Designing an antibody Fv against Hymenobacter TonB

Target, the energy transducer TonB (possibly a single domain): MPVYKDGGGEGLMRFIAANTRYPAGHHESGKVFISFVITETGKVTAVYLQRGLGKPFDEEAVRVVKLLGDFTPYVERGIPSKISYTVPVFFPPKRK

Starting Fv: VH: DVQLQESGPSLVKPSQTLSLTCSVTGDSGKYDVYSWIRKFPGNRLEYMGYVYLLNQTVYNPSLKSRISITRDTSKNQYYLDLNSVTTEDTATYYCANMVKFYWGQGTLVTVSA VL: DIVLTQSPATLSVTPGNSVSLSCRASQSVDKILHWYQQKSHESPRLLIKYASTLASGIPSRFRGRGRGTRFRLSINSVETEDFGMYFCQQDSDEPDTFGGGTKLEIK

Structure prediction before any mutation:
């Protein structure tokens, strides 16, 4: 299983929450689901909206996910391989 | 074509652990978001929780001490464990992808002495 | 938890007539409310997402409206395949919650 190098799954979700900005002039609560690919070398790429709340929430969620640092590579049967994930981006951000 | 199939025992005794498997077939990502939802007699639905990302989970607080949702990506399977069941846990249990809005067929679990 | 209250609990209708189902939220969910149909021995089927967006493959006789705390699902000219249970669901705030359902039955 790939590991997000800056604190694993909890570190990843903390990074997202800390860097998500709530769009001015809005009051909605909800989730935007963003998909991305981890490359054979552990890089985050191919970030795209899976299911959203509309502009501007969707744009902010994509922006934050694009800021993620590296993972350890996904290894299947000894071979580094690409893999995709989907994460919720919460609005307002959940702080812990 | 993604298909979800729940499996497990149809009868569980009180105080035991209810354990179910969701088998995913078709073109689903190995680390997609999967949920467990149950429907009680009388048609009340309850969202139990989901697993995503690096085995991150979100559980309904009403179940937090009793529920565990896990997965085995090599088998493309998702698991529900519900501890210390009572007759009030009798329900039809569904696995679902609530991001893409698709559901399994459901499996009835009866909790009875 | 956000409580969704559906009314009426049961709605009897003659095919060809139109109906409207209500879902009321205990706090604002904005438009983050979805409608499902569930027939006997079937899994829930998504009808409407985000209050008013018709899901793929759903007949246009279904229509959703509302925002905030008050939502309605309308079915124009009810057909015999429409009888069953209808649920609203929110995923604005966790945990996700469902309404208690409305049973649509033949009069």
């Amino acid at each position: 299983m790939p590991v997000y190098k800056d604190g694993g799954g909890e570190g990843l979700m903390r990074f997202i929450a800390a860097n998500t900005r709530y769009p001015a002039g809005h009051h909605e609560s909800g989730k935007v689901f963003i998909s991305f690919v981890i490359t054979e070398t552990g890089k985050v790429t191919a970030v795209y909206l899976q299911r959203g709340l509309g502009k501007p929430f969707d744009e902010e969620a994509v922006r934050v996910v694009k800021l993620l640092g590296d993972f350890t590579p996904y290894v299947e049967r000894g071979i580094p391989s690409k893999i995709s994930y989907t994460v919720p981006v919460f609005f307002p951000p959940k702080r812990k | 074509d993604v298909q979800l199939q729940e499996s497990g025992p149809s009868l569980v005794k009180p105080s035991q652990t209810l354990s179910l498997t969701c088998s995913v077939t078709g073109d689903s990502g190995k680390y997609d978001v999967y949920s467990w939802i149950r429907k009680f007699p009388g048609n009340r639905l309850e969202y139990m929780g989901y697993v995503y990302l690096l085995n991150q989970t979100v559980y309904n607080p009403s179940l937090k001490s009793r529920i565990s949702i896990t997965r085995d990506t090599s088998k493309n399977q998702y698991y529900l464990d519900l501890n210390s069941v009572t007759t009030e846990d009798t329900a039809t249990y569904y696995c679902a992808n609530m991001v893409k809005f698709y559901w399994g067929q459901g499996t009835l679990v009866t909790v009875s002495a | 938890d956000i409580v969704l209250t559906q009314s009426p609990a049961t709605l009897s209708v003659t095919p060809g007539n139109s109906v409207s189902l209500s879902c009321r939220a205990s706090q604002s969910v904005d438009k983050i409310l979805h409608w499902y149909q569930q027939k006997s021995h079937e899994s829930p089927r998504l009808l409407i997402k985000y209050a008013s967006t018709l899901a793929s493959g759903i007949p246009s006789r279904f229509r959703g409206r509302g925002r905030g705390t008050r939502f309605r699902l309308s079915i124009n000219s009810v057909e015999t395949e429409d009888f069953g249970m209808y649920f609203c669901q929110q995923d604005s705030d966790e945990p996700d919650t469902f309404g208690g359902g409305t049973k649509l039955e033949i009069k």

The site has a hydrophobic stretch, formed by the target's Ile83 to Pro88 strand and helical Leu12 and Met13, which faces CDR-H1 and CDR-H2. CDR-H3 and the VL loops meet a more charged region containing Lys31 and Arg51, along with Phe33.

All structures and changes in binding described here are computed, and none is measured. Numbering runs sequentially along each chain. Binder residues are marked VH or VL, and unmarked residues are the target's. Each variant is built on and compared with the reference, the best design so far.

Q: How does VH K30V + Y31R + F101T compare with the starting design?

A: It ranks worse. VH Val30 gives up lysine's salt bridge to Glu76, and VH Arg31 keeps Ile83 and Tyr85 but loses Met1. In CDR-H3, VH Thr101 no longer reaches Arg51, which may be costly, though no replacement is tested alone.

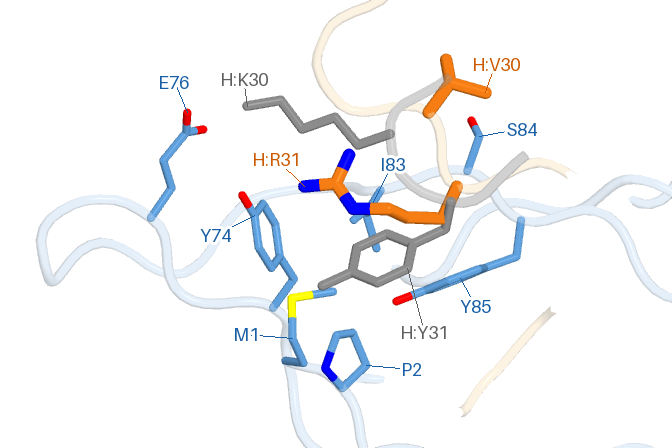
VH Y31R and K30V near Glu76, Ile83 and Tyr85, with old side chains gray, new ones orange and target residues blue. The close-ups each come from a single predicted structure, whose polar contacts are dashed; the text goes by what most predictions agree on, which may be fewer bonds.

Q: What does VH K30T + L53A do?

A: Predicted binding is stronger, and this becomes the reference. The Glu76 salt bridge goes again, so it appears dispensable. VH Ala53 keeps Tyr85 but releases Leu12, Met13 and Val87, while VH Tyr31 gains a backbone hydrogen bond to Ser84. Less bulk may let the loops settle against the strand.

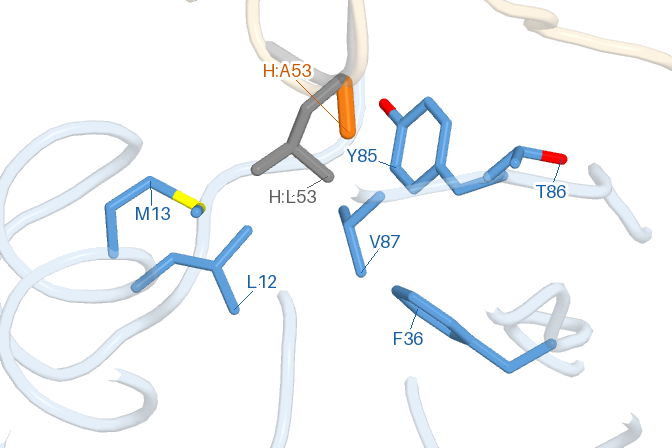
VH L53A beside Leu12, Met13, Tyr85 and Val87.

Q: How does VH V99R + F101V with VL S92R fare?

A: It underperforms badly in silico. VH Arg99 loses valine's packing on Phe33 and its backbone bond to Arg51, and VH Val101 also lets go of Arg51. VL Arg92 reaches Glu28 and Leu53 but drops a backbone bond to Gly30. Added positive charge near Arg51 may compound the lost packing.

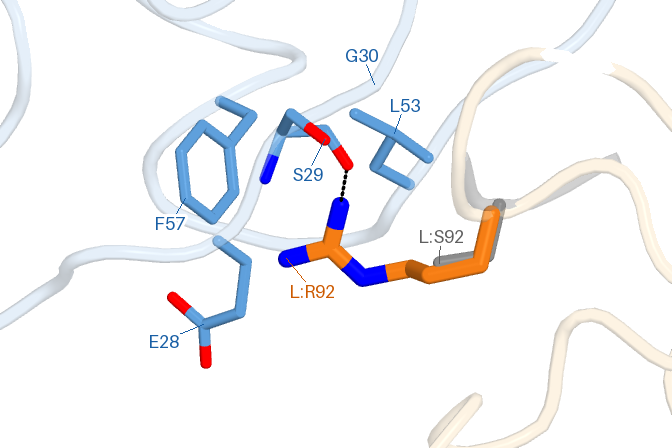
VL S92R near Glu28, Ser29 and Leu53, with the old binder laid onto the new pose.

Q: What follows from VH Y31S + Y52F + M98K?

A: The variant ranks higher and is carried forward. VH Ser31 keeps only Tyr85, while VH Ala53 gains a backbone bond to Thr86. VH Phe52 covers Met13, Val87 and Pro88 as tyrosine did, so this hydrophobic patch seems not to need the hydroxyl. VH Lys98 adds packing on Phe33, despite lying near the like charges of Lys31 and Arg51.

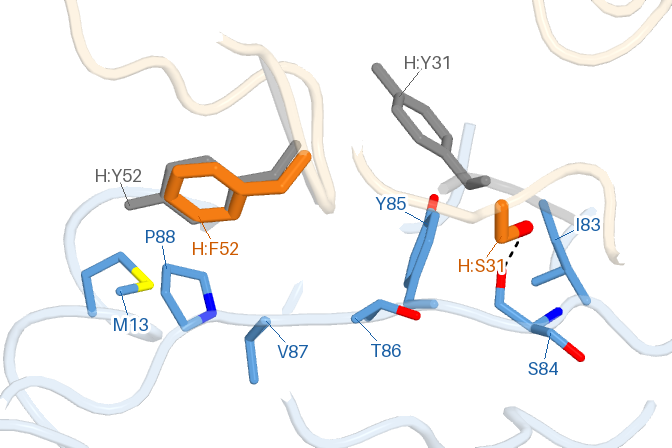
VH Y52F and Y31S beside Met13, Tyr85, Val87 and Pro88.

Q: Where does VH S31R with VL I32R + E94Y rank?

A: Far lower. VH Arg31 moves from Tyr85 to Ser84 and Thr86, and VL Arg32 stays on Leu53, adding a bond to its backbone. VL Tyr94 forfeits glutamate's salt bridge to Lys31. Losing an acid while adding two arginines probably suits this basic surface poorly.

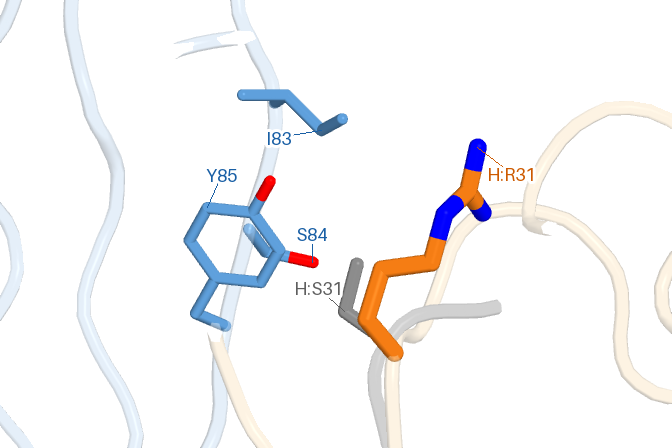
VH S31R beside Ile83, Ser84 and Tyr85.

Q: What is the effect of VH L54F with VL I32S + S92N?

A: Predicted binding is much weaker. VH Phe54 leaves Gly9 and reaches Leu12, Phe36, Ile38 and Phe71. VL Ser32 only grazes Leu53, where isoleucine packed, and VL Asn92 bonds to Ser29 in place of serine's bond to its backbone. The extra hydrophobic contact does not rescue the combination.

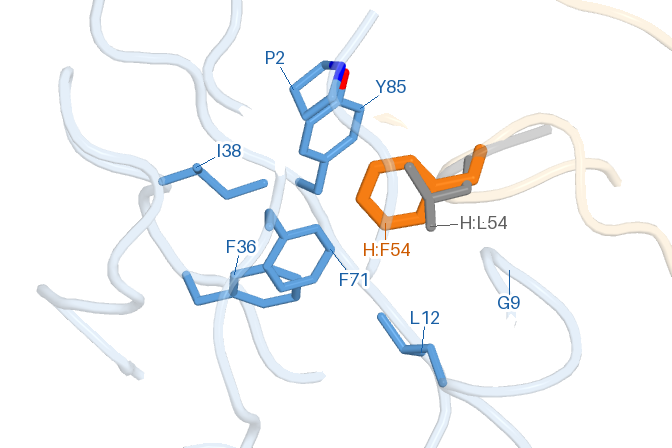
VH L54F among Leu12, Phe36, Ile38, Phe71 and Tyr85.

Q: What about VH F52Y + A53F with VL S92G?

A: This ranks worse. VH Tyr52 keeps the same partners, and VL Gly92 trades a bond to Ser29 for one to Gly30. VH Phe53 reaches Leu12, Phe36, Ile38 and Phe71 but loses alanine's backbone bond to Thr86. Its bulk may disturb the loop's fit, as VH Leu54 also leaves Tyr85.

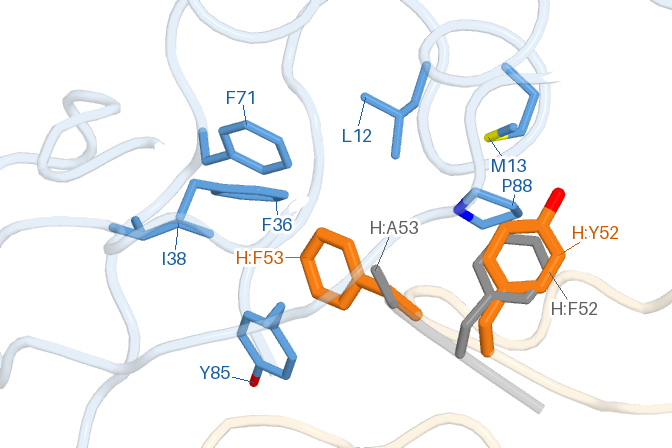
VH A53F and F52Y near Leu12, Met13, Phe36, Tyr85 and Pro88.

Q: How does VH Y34W with VL I32V compare?

A: It ranks about level, so the reference stays. Neither aromatic at VH position 34 makes steady target contact. VL Val32 barely reaches Leu53, suggesting that some of isoleucine's packing can be spared.

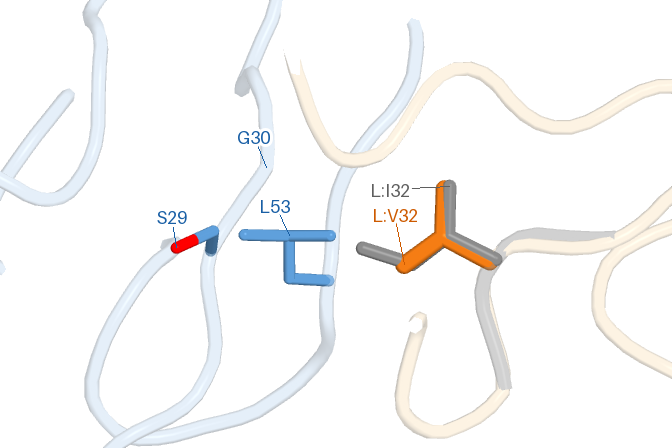
VL I32V near Ser29, Gly30 and Leu53.

Q: What comes of VH S31N + Q56M?

A: Predicted binding is essentially unchanged, and neither replacement is kept. VH Asn31 retains Tyr85 and adds a hydrogen bond to the Ser84 backbone. VH Met56 extends glutamine's contact with Gly9 to Glu10. These additions bring no evident net gain.

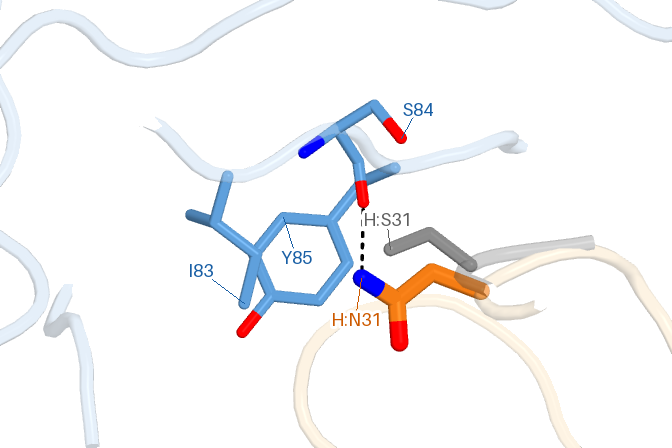
VH S31N beside Ile83, Ser84 and Tyr85.

Q: How does VH S31Y + A53L with VL D91Q perform?

A: It underperforms in silico. The restored VH residues regain contacts with Ile83, Leu12, Met13 and Val87, but VH position 53 loses its backbone bond to Thr86. VL Gln91 turns the Arg51 salt bridge into a neutral hydrogen bond. Either the returning bulk or the missing charge could be responsible.

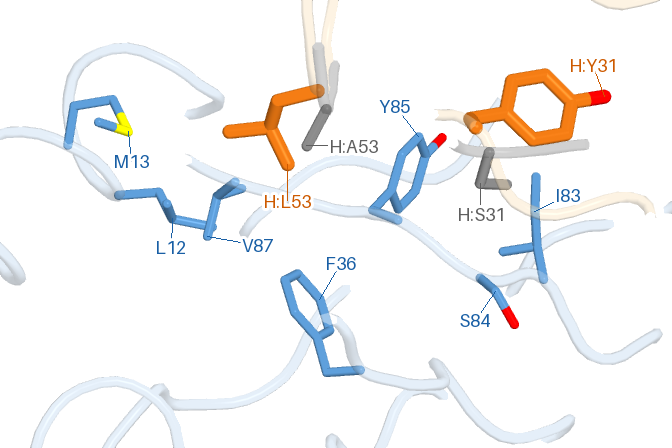
VH A53L and S31Y near Leu12, Met13, Ile83 and Tyr85.

Q: What happens with VH Y50R and VL D30E together?

A: The variant ranks far worse, and its modelled pose is too uncertain for contacts to be read. In the reference, VH Tyr50 grazes Lys31, Pro88 and Phe90, and VL Asp30 lies against Glu28. Both replacements could aggravate like-charge repulsion, but that is conjecture.

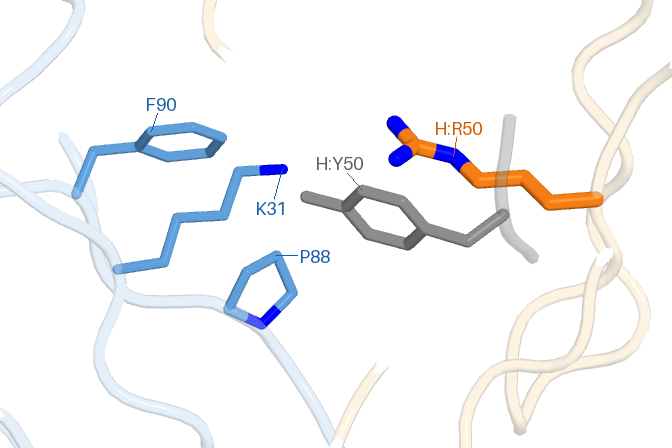
VH Y50R with Lys31, Pro88 and Phe90.

Q: Where does VH L54T with VL D96E land?

A: It ranks lower. VL Glu96 preserves the Lys31 salt bridge. VH Thr54 exchanges leucine's packing on Gly9 and Tyr85 for hydrogen bonds to Tyr85 and the Pro2 backbone. Polar bonds may be a poor substitute in this hydrophobic spot.

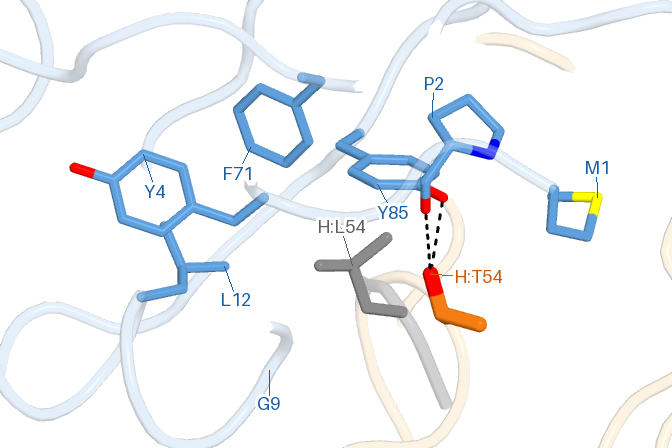
VH L54T near Pro2, Gly9 and Tyr85.

Q: What does VH S31N + Y34W + K98E do?

A: The ranking holds roughly steady, and the reference remains. VH Asn31 adds contact with Ile83, and VH Trp34 again has no steady partner. VH Glu98 keeps Phe33 and replaces like-charge proximity with a salt bridge to Arg51. Lost bonds from VH Ala53 to Thr86 and VL His34 to Arg51 may offset that, or charge may matter little here.

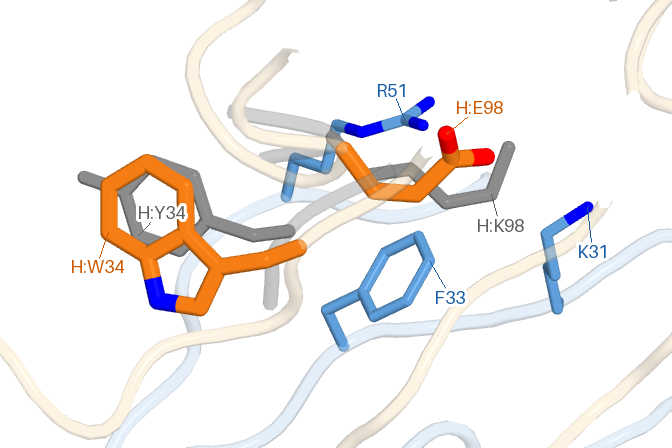
VH K98E and Y34W with Lys31, Phe33 and Arg51.

Q: How does VH Y50S + A53G fare?

A: Predicted binding is weaker. VH Ser50 loses tyrosine's light contact with the target. VH Gly53 keeps the Thr86 backbone bond but no longer packs on Tyr85. Alanine's methyl may provide useful packing or loop rigidity, though the loss of the tyrosine could also account for the result.

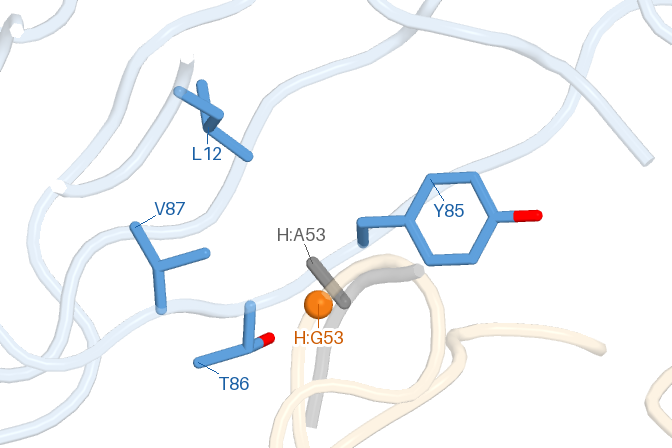
VH A53G beside Tyr85, Thr86 and Val87.

Q: What is the result of VH Q56H + V99N with VL D91T?

A: It ranks much lower, with no reliable pose to inspect. The replacements alter VH Gln56 on Gly9, put a polar group where VH Val99 packed on Phe33 and Gln50, and remove the VL Asp91 charge that paired with Arg51. The last two are plausible causes.

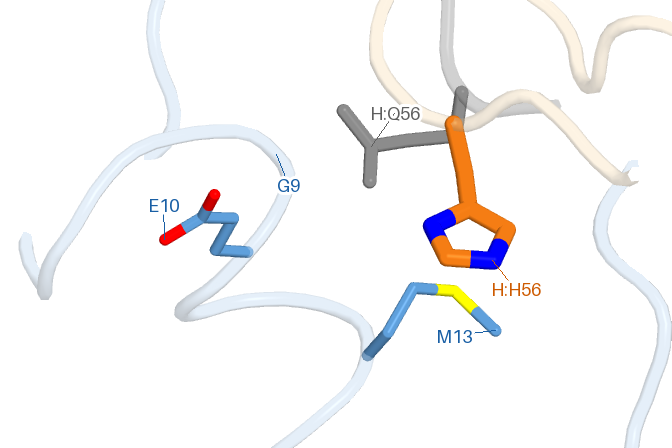
VH Q56H near Gly9, Glu10 and Met13, with the variant laid onto the earlier design's pose.

Q: How does VH G29V with VL D91E compare?

A: It outperforms the reference in silico and takes its place. VL Glu91 keeps aspartate's Arg51 salt bridge and backbone bond to Lys31, while VH position 29 still has no steady contact. Nearby, VH Thr30 now packs on Ile83 and Tyr85, and the backbone bond to Thr86 passes from VH Ala53 to VH Ser31. Valine may shape CDR-H1, or the longer acid may meet Arg51 more comfortably.

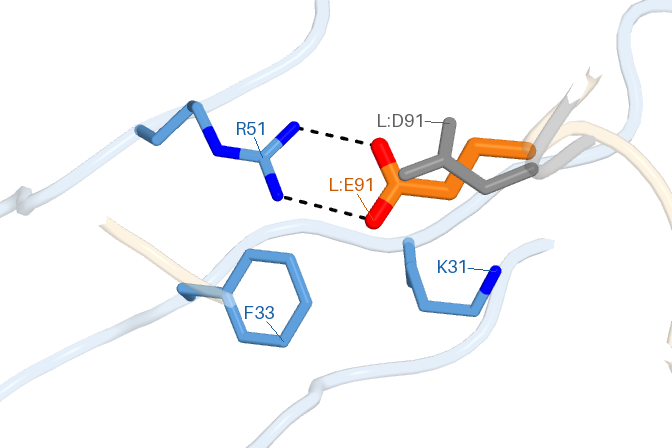
VL D91E near Lys31, Phe33 and Arg51.

Q: What follows from VH F52L + K98I + K100Q?

A: The variant ranks worse. VH Ile98 keeps Phe33 without the like charge near Lys31, and VH Gln100 gains a hydrogen bond to Gln50. However, VH Leu52 loses Val87, and VH Thr30 leaves Ile83 and Tyr85. An aromatic ring probably covers the strand better than leucine.

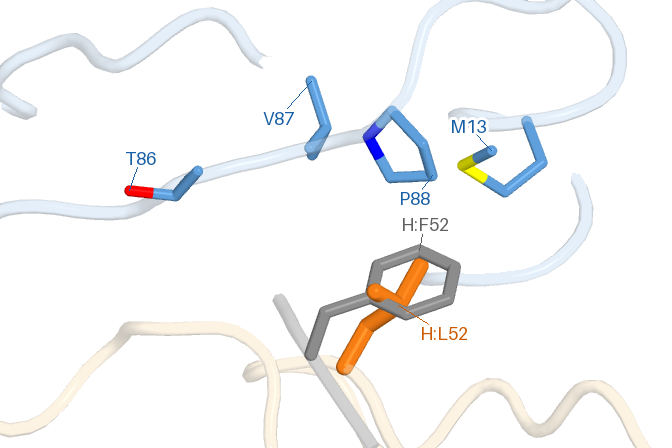
VH F52L beside Met13, Val87 and Pro88.

Q: Where does VH Y34W + K100N + F101M rank?

A: About the same, leaving the reference in place. VH Trp34 makes no steady contact, and VH Asn100 loses only a glancing touch on Gln50. VH Met101 packs on Arg51 as phenylalanine did, so a long nonpolar side chain appears sufficient.

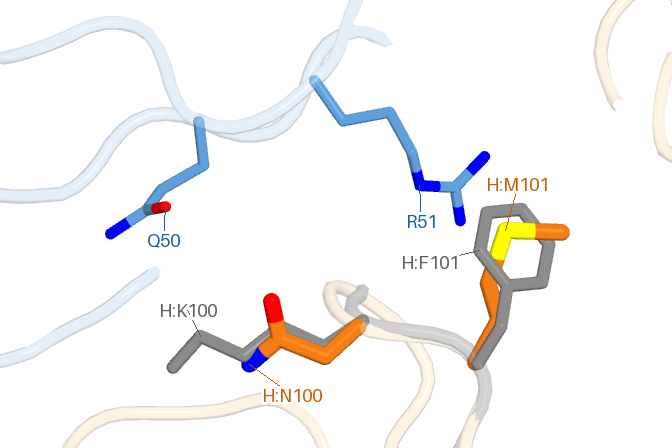
VH F101M and K100N near Gln50 and Arg51.

The best design carries VH G29V + K30T + Y31S + Y52F + L53A + M98K and VL D91E. It ranks far better than the start, and its modelled interface is confident.

Final Fv: VH: DVQLQESGPSLVKPSQTLSLTCSVTGDSVTSDVYSWIRKFPGNRLEYMGYVFALNQTVYNPSLKSRISITRDTSKNQYYLDLNSVTTEDTATYYCANKVKFYWGQGTLVTVSA VL: DIVLTQSPATLSVTPGNSVSLSCRASQSVDKILHWYQQKSHESPRLLIKYASTLASGIPSRFRGRGRGTRFRLSINSVETEDFGMYFCQQESDEPDTFGGGTKLEIK

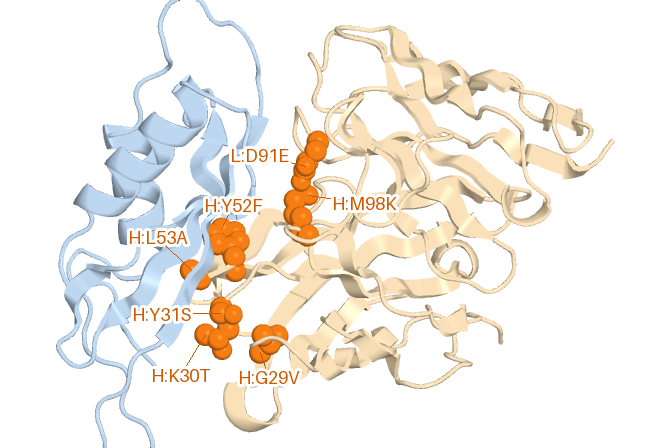
The final complex, with the target pale blue, the binder pale orange and side chains that differ from the start as orange spheres.

Because replacements came in groups, preferences at single positions are inferences. Along the Ile83 to Pro88 strand, the predictions favor compact residues at VH 30, 31 and 53, with backbone bonding to Thr86. They also favor an aromatic at VH 52 over Met13, Val87 and Pro88, and leucine at VH 54 against Tyr85.

In the charged region, they favor an acid at VL 91 for Arg51 and acids at VL 94 and 96 for Lys31, with VL Tyr50 bonding to Arg51 and VL Ser92 to the Ser29 backbone. Valine at VH 99 suits Phe33, and phenylalanine or methionine at VH 101 suits Arg51, while VH 98 tolerates either charge.

The predictions argue against adding arginines at this interface, neutralizing the CDR-L3 acids, shortening VH 101, and placing either bulk or glycine at VH 53. Extra contacts alone are no assurance of stronger predicted binding.